Designing a minibinder against an archaeal molybdopterin adenylyltransferase

Let us begin with a glycine. It lies between a serine and a tyrosine on a surface strand of our target, an archaeal molybdopterin adenylyltransferase, and having no side chain, it offers a partner only its backbone.

Here is the target: MHHPTDNKYNLRFLVITVSDKRTEETDESGKIMRNLIKDAGRIVSGYIIPNSSERIIRVVEEEINTADVFIFIGGTGLGKKDYTSRTLRKISEKEVPGFGEIFRSRSASGEIHSVLSDSSMFVIRGKIVFSIPGSGDAQRIAFDIINDIVDHAYHEIMR

And here is our starting binder, 63 residues long: QEEGVRLFDSPEDLEAWLEELRRRYERALRRTRDGRSRRRLAREYRRRLRRLRAAYRDLARRR

Predicted structure:
């Protein structure tokens, strides 16, 4: 048997910007992430949804059979409307704390306040789901980690 | 509010998504013998295409 991580899957990535204010024209962080995914040769689409727990759950339900990897951008801070990670955690089967640990560690070298983000990785109904902060700088750091681990994670979930 | 807006940055991105959707549909059909199940797969596939075609029309209208 070859190493499970030797295979590249044709995973479909859905990048979801959680914001009450962003539009297609102003969603800079979502665009950065989609470009990173595309430049890595991966299949990608976007979504912009209002900042609410109901909408976050609905995107998962609507797209669970069409996307393989969900990347939620925004709503990971300490504010009362930071719903993303706590909503995803509530509906998840598993949380993968190592993603958030590495993400915060790498981010902290450039911005110590990143330790305050509730960024994480989940398994929800057989799909891989990430939550990350909305800043532009966070997208490259998160993408490098995601791109390195996602094929192996998918292989393990499928096994 | 409404369900949100599905985005493709280019026609090529949409086409890549559609091709993988088709490839997975065809694979599922090859693994499925039962006629009722095969028809269910076809209906689901067509439903997914309809949702994506709305996104395609939006992309075609952009400047």

The binder's opening loop runs along that strand, where binder Leu7 pairs its backbone with our glycine, target Gly46. The first helix sets Trp17 against the target's sheet, and the second brings arginines toward target Glu62, Glu63 and Thr66.

A script chooses the mutations, and we compare each variant with the baseline, meaning the best design so far. Every structure and outcome here is computed, and none has been confirmed by experiment.

Variant 1. We start with Gln1Met, Glu3Arg, Asp9Asn and Asp13Gln, together predicted to be strongly deleterious. The model can no longer place the binder reliably. In the baseline, binder Asp9 and Asp13 form salt bridges with target Arg34 and Lys38, and neutral amides cannot replace that charge pairing. This is a plausible cause, though we cannot separate it from the changes at the start of the chain.

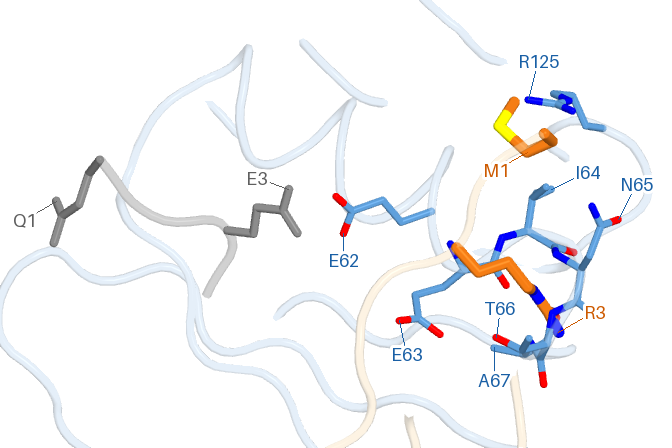
Glu3Arg and Gln1Met are laid onto the earlier pose, with old side chains gray, new ones orange, and target residues, including Glu62, Glu63 and Thr66, blue. Only one of the repeated predictions is pictured each time, with dashes for its possible hydrogen bonds; the description keeps to bonds found in a majority of the models.

Variant 2. Asp9Glu, in the opening loop, comes out behind in the prediction. The longer acid keeps the salt bridge to target Arg34 but trades contact with Lys31 for Asn35. Meanwhile, the backbone hydrogen bond between binder Val5 and target Ile48 disappears. Since the charge is unchanged, the extra length may be shifting the loop.

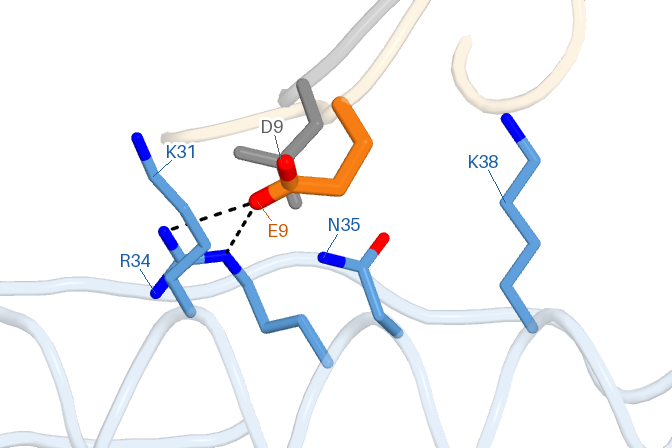
Asp9Glu is shown with target Lys31, Arg34, Asn35 and Lys38.

Variant 3. With Arg6Ala, the design is much less likely to bind, by the model. This loop arginine lies against target Leu14 and Tyr47, hydrogen bonds to Ser45 and pairs with Glu63. Alanine reaches only Tyr47, and binder Val5 again loses its backbone bond. A methyl group apparently offers little in exchange for those interactions.

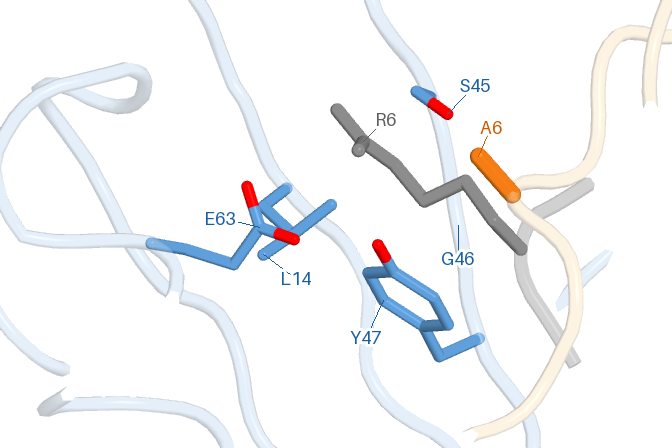
Arg6Ala appears beside target Leu14, Ser45, Tyr47 and Glu63.

Variant 4. At the same position, Arg6Pro is predicted to be deleterious. Proline also touches only target Tyr47. Binder Val5 loses its backbone bond and Trp17 its contact with target Ala67, while binder Arg51 gains a hydrogen bond to Tyr47. The penalty is smaller than with alanine, perhaps because the proline ring restrains the loop.

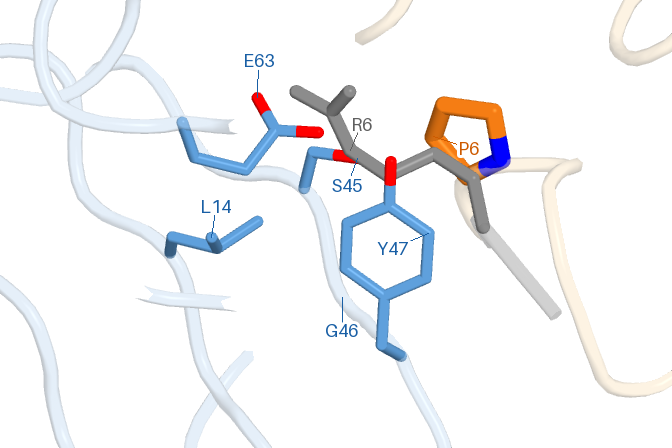
Arg6Pro is drawn with target Leu14, Ser45, Tyr47 and Glu63.

Variant 5. Moving to the first helix, Trp17Ile falls far behind in the prediction, leaving no dependable bound arrangement. Consider what the tryptophan covers: target Arg12 and Phe13 on one strand, Ile43, Val44 and Ser45 on another, and Ala67 in a loop. A compact, branched isoleucine presumably cannot span the surface that the broad indole ring does.

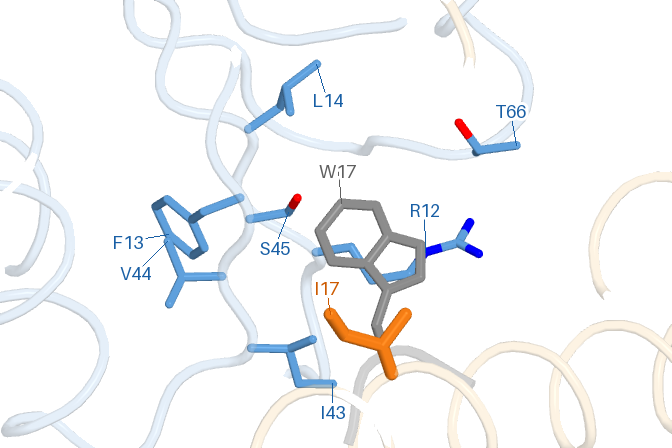
Trp17Ile is laid onto the earlier pose near target Arg12, Phe13, Ile43 and Ser45.

Variant 6. Next door, Ala16Lys is predicted to be neutral. Either side chain rests against target Ile43, and the added charge finds no partner, which suggests there is room here but little to gain from lysine. A tie leaves the baseline unchanged, so alanine stays.

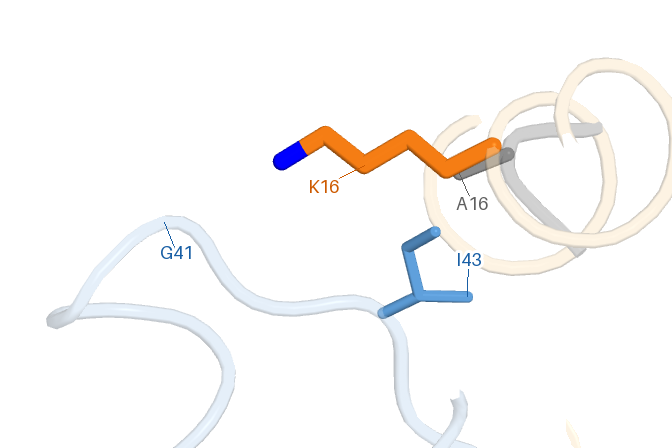
Ala16Lys is shown near target Gly41 and Ile43.

Variant 7. Glu20Tyr, a turn further along, makes binding far less likely, by the model. The glutamate fits among target Asn10, Arg12 and Ile43, whereas with tyrosine the binder's placement becomes uncertain. The ring may be too bulky, or an acid may suit the neighborhood of Arg12 better.

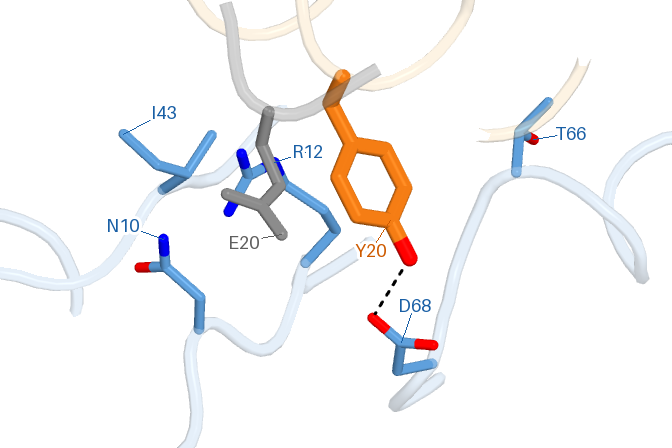
Glu20Tyr appears with target Asn10, Arg12, Ile43 and Asp68.

Variant 8. Back in the loop, Leu7Val comes out level in the prediction. Valine preserves the backbone hydrogen bonds to target Ser45 and Gly46, and its side chain gives up Ile48 while picking up Arg34. Binder Arg24 also gains a bond to the backbone of target Tyr9. These gains and losses may cancel, and leucine remains.

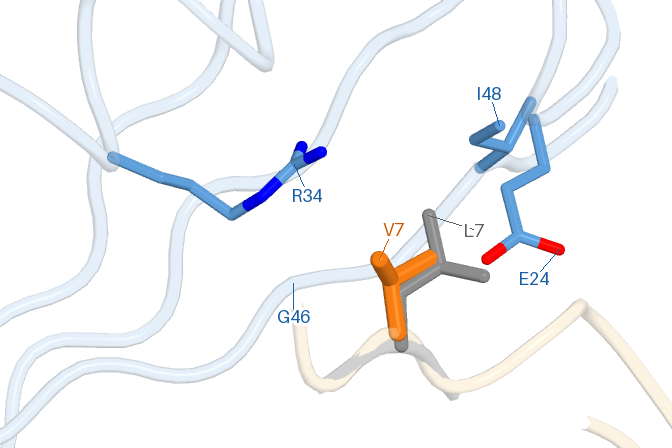
Leu7Val is drawn among target Glu24, Arg34, Gly46 and Ile48.

Variant 9. Glu26Arg reverses a charge on the first helix, and the predicted effect is neutral. Neither residue makes lasting contact with the target, which probably explains the indifference. We keep the glutamate.

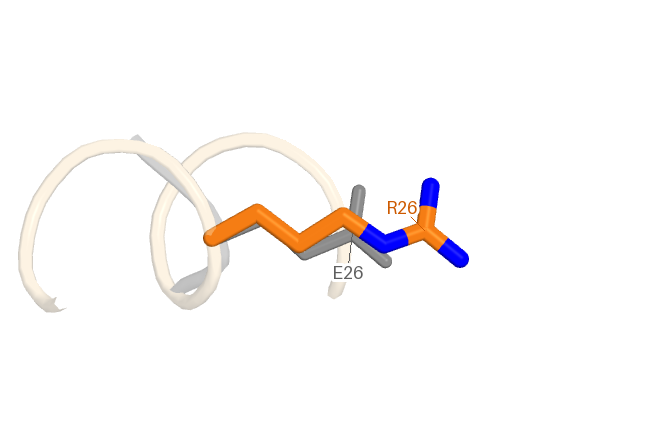
Glu26Arg is shown with no target residue close enough to draw.

Variant 10. Glu3Met, Leu7Lys, Phe8Ile and Glu44Ala arrive together and are predicted to be severely deleterious. No convincing complex emerges. Lysine puts a charge where binder Leu7 meets target Ile48, and Phe8Ile removes the ring lying on target Ser45. Binder Glu3 and Glu44 have little or no contact, so suspicion falls on positions 7 and 8, although nothing isolates them.

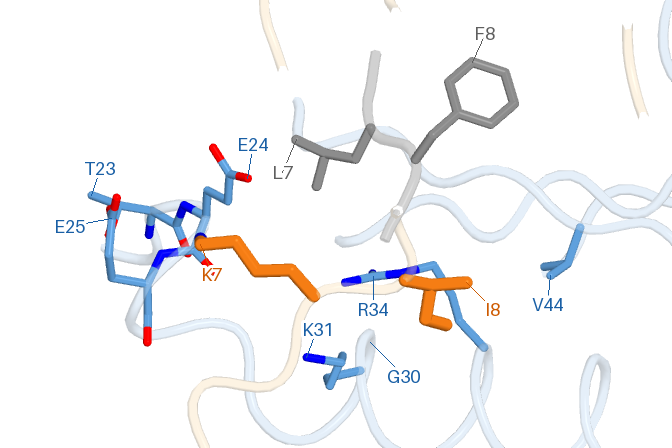
Leu7Lys and Phe8Ile are laid onto the earlier pose near target Glu24, Lys31, Arg34 and Val44.

Variant 11. Leu7Ile comes out ahead in the prediction and enters the baseline. With its backbone bonds intact, isoleucine touches both target Ile48, as leucine does, and Arg34, as valine does. A reasonable reading is that it combines valine's branching near the backbone, which suits an extended chain, with enough length to reach Ile48.

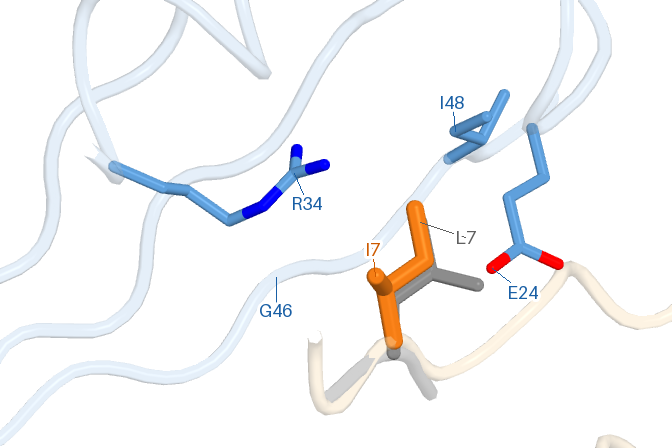
Leu7Ile is drawn among target Glu24, Arg34, Gly46 and Ile48.

Variant 12. Arg24Ala, on the first helix, leaves the design about as likely to bind, by the model, and is not retained. It gives up a salt bridge to target Asp68 and a hydrogen bond to the backbone of Asn10. However, it also removes a positive charge beside target Arg12, and binder Leu21 now meets target Thr66. Relief from repulsion may offset the lost bonds.

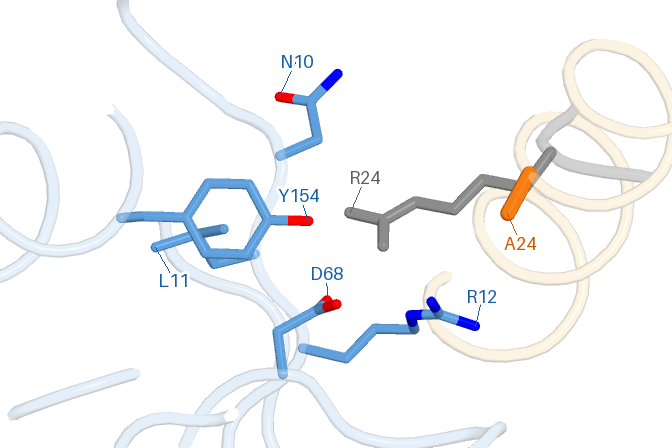
Arg24Ala appears beside target Asn10, Arg12 and Asp68.

Variant 13. Now take Gly4Met, Glu20Lys, Arg24Gly and Arg63Ile, which land far behind in the prediction. The binder has no well-defined position on the target. Lysine brings positive charge toward target Arg12, glycine may loosen the first helix, methionine may crowd the loop, and isoleucine forfeits a salt bridge to target Glu24. Any of these could contribute.

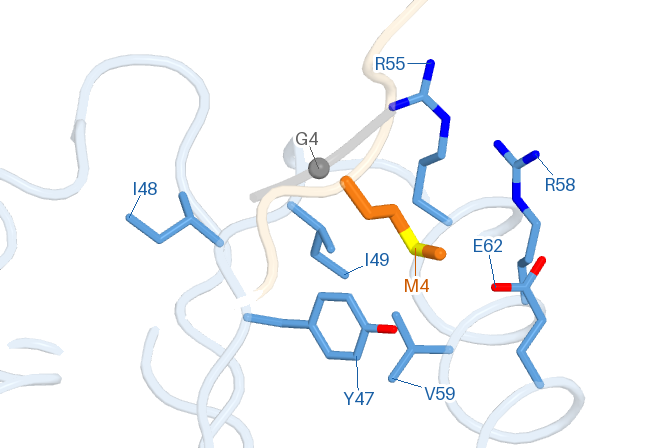
Gly4Met is shown with target Tyr47, Ile48, Ile49 and Arg55.

Variant 14. The combination of Arg6His, Asp9Glu, Glu20Val and Arg23Gln is predicted to be strongly deleterious. Again we have no trustworthy complex to inspect. Asp9Glu is already unfavorable alone, histidine is unlikely to reproduce arginine's salt bridge to target Glu63, and valine's side chain cannot hydrogen bond to target Asn10. How the penalty divides among the mutations is unknown.

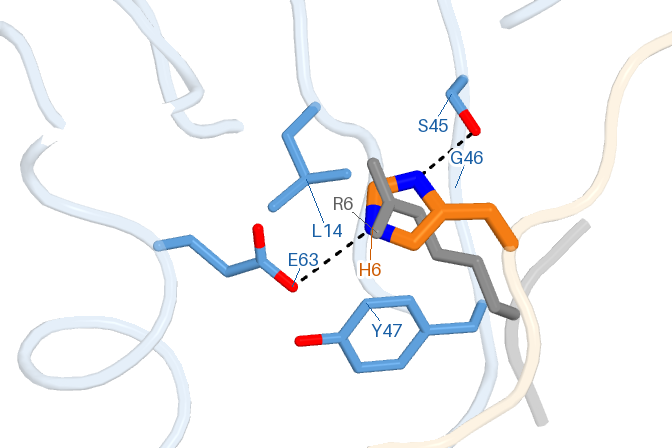
Arg6His is drawn with target Leu14, Ser45, Tyr47 and Glu63.

Variant 15. With Leu21Thr, the design is more likely to bind, by the model, and we carry it forward. Leucine at this first-helix position only grazes target Arg12, while threonine hydrogen bonds to it. A small hydroxyl-bearing residue seems a better neighbor for that charged group than a hydrocarbon.

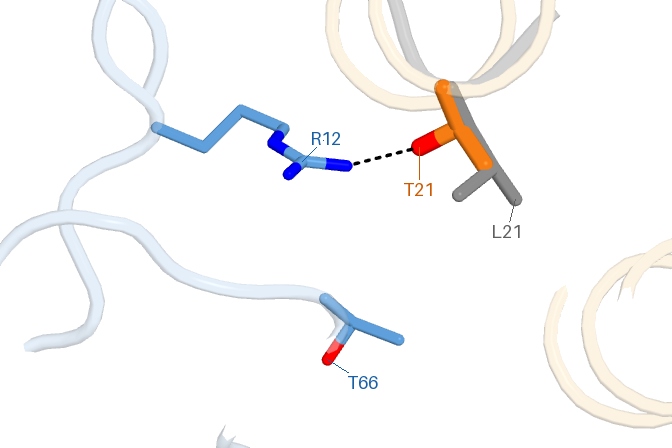
Leu21Thr appears beside target Arg12 and Thr66.

Variant 16. Near the start of the chain, Glu2Leu is predicted to make no real difference. Glutamate merely brushes target Pro50 and Arg55, and leucine brushes Pro50 alone. There is probably little at stake in such glancing contacts, and the baseline stands.

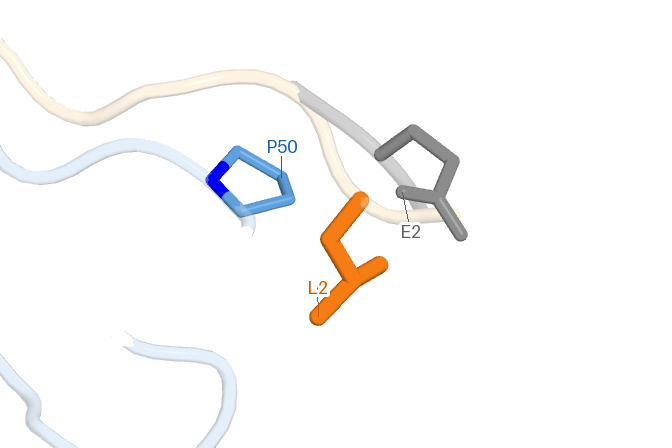
Glu2Leu is shown near target Pro50.

Variant 17. Gln1Gly, Arg6Pro, Leu18Arg and Tyr56Arg are together predicted to be beneficial, and all join the baseline. The backbone of binder Gly1 gains a hydrogen bond to target Glu24, while neither new helix arginine engages the target steadily. Proline keeps only the contact with target Tyr47, and you will recall that it is unfavorable alone in the starting design. Its companions or the changed background may compensate, but the contacts do not settle why the set comes out ahead.

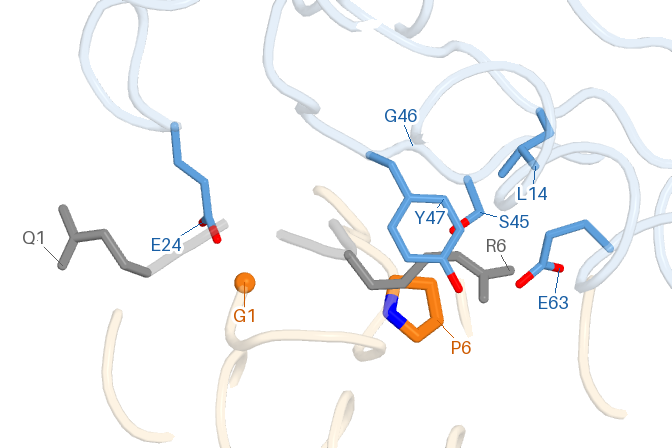
Arg6Pro and Gln1Gly are drawn with target Leu14, Glu24, Tyr47 and Glu63.

Variant 18. Ile7Val comes out far behind in the prediction, so isoleucine stays. The backbone bonds survive, but valine loses target Ile48, and binder Pro6 loses target Tyr47. Valine also misses Ile48 in variant 8, where it ties with leucine, so that loss alone is an incomplete explanation. Perhaps the loop depends more on position 7 once Arg6 is gone.

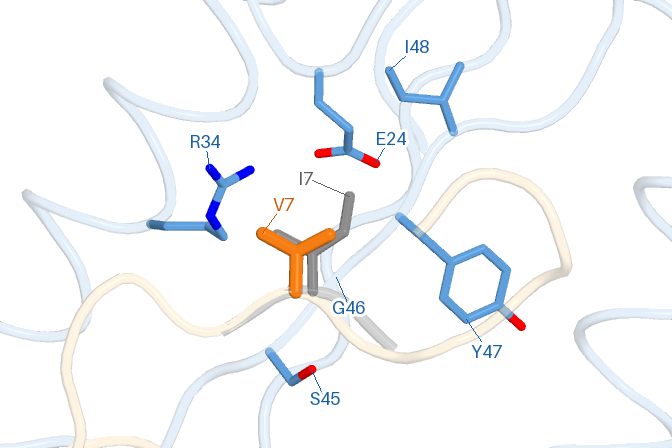
Ile7Val appears among target Glu24, Gly46, Tyr47 and Ile48.

The best design overall is therefore variant 17, which is far ahead of the start in the prediction and has a confidently modelled interface. It carries Gln1Gly, Arg6Pro, Leu7Ile, Leu18Arg, Leu21Thr and Tyr56Arg.

Here is its sequence: GEEGVPIFDSPEDLEAWREETRRRYERALRRTRDGRSRRRLAREYRRRLRRLRAARRDLARRR

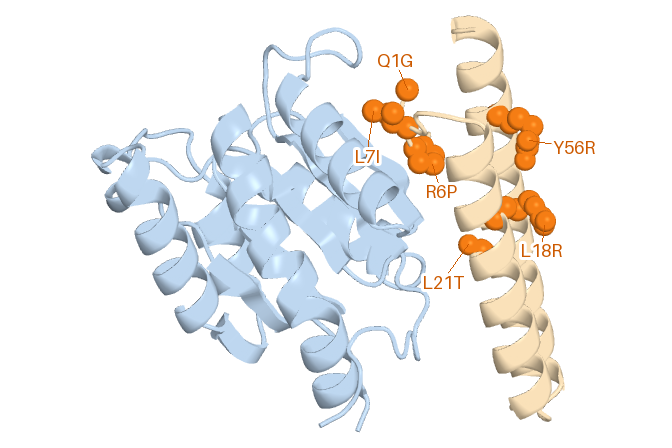
The whole final complex shows the target in pale blue and the binder in pale orange, with side chains that differ from the start as orange spheres.

So what does this target want from a binder? The predictions favor an extended loop whose backbone pairs with target Gly46, with isoleucine at binder position 7 reaching target Ile48. They favor keeping the acids at binder positions 9 and 13, opposite target Arg34 and Lys38. Aspartate is preferred to glutamate at 9, while 13 is never tested alone. At binder position 6, arginine beats alanine and proline in single mutations, and proline comes out ahead only in company.

On the first helix, the predictions favor a broad aromatic ring at 17, glutamate at 20, and threonine at 21 to hydrogen bond with target Arg12. Binder positions 2, 16, 24 and 26 tolerate the substitutions tried. The changes to avoid, by the model, are shrinking binder Trp17, putting a bulky ring at 20, cutting position 6 back to alanine, and shortening Ile7 to valine.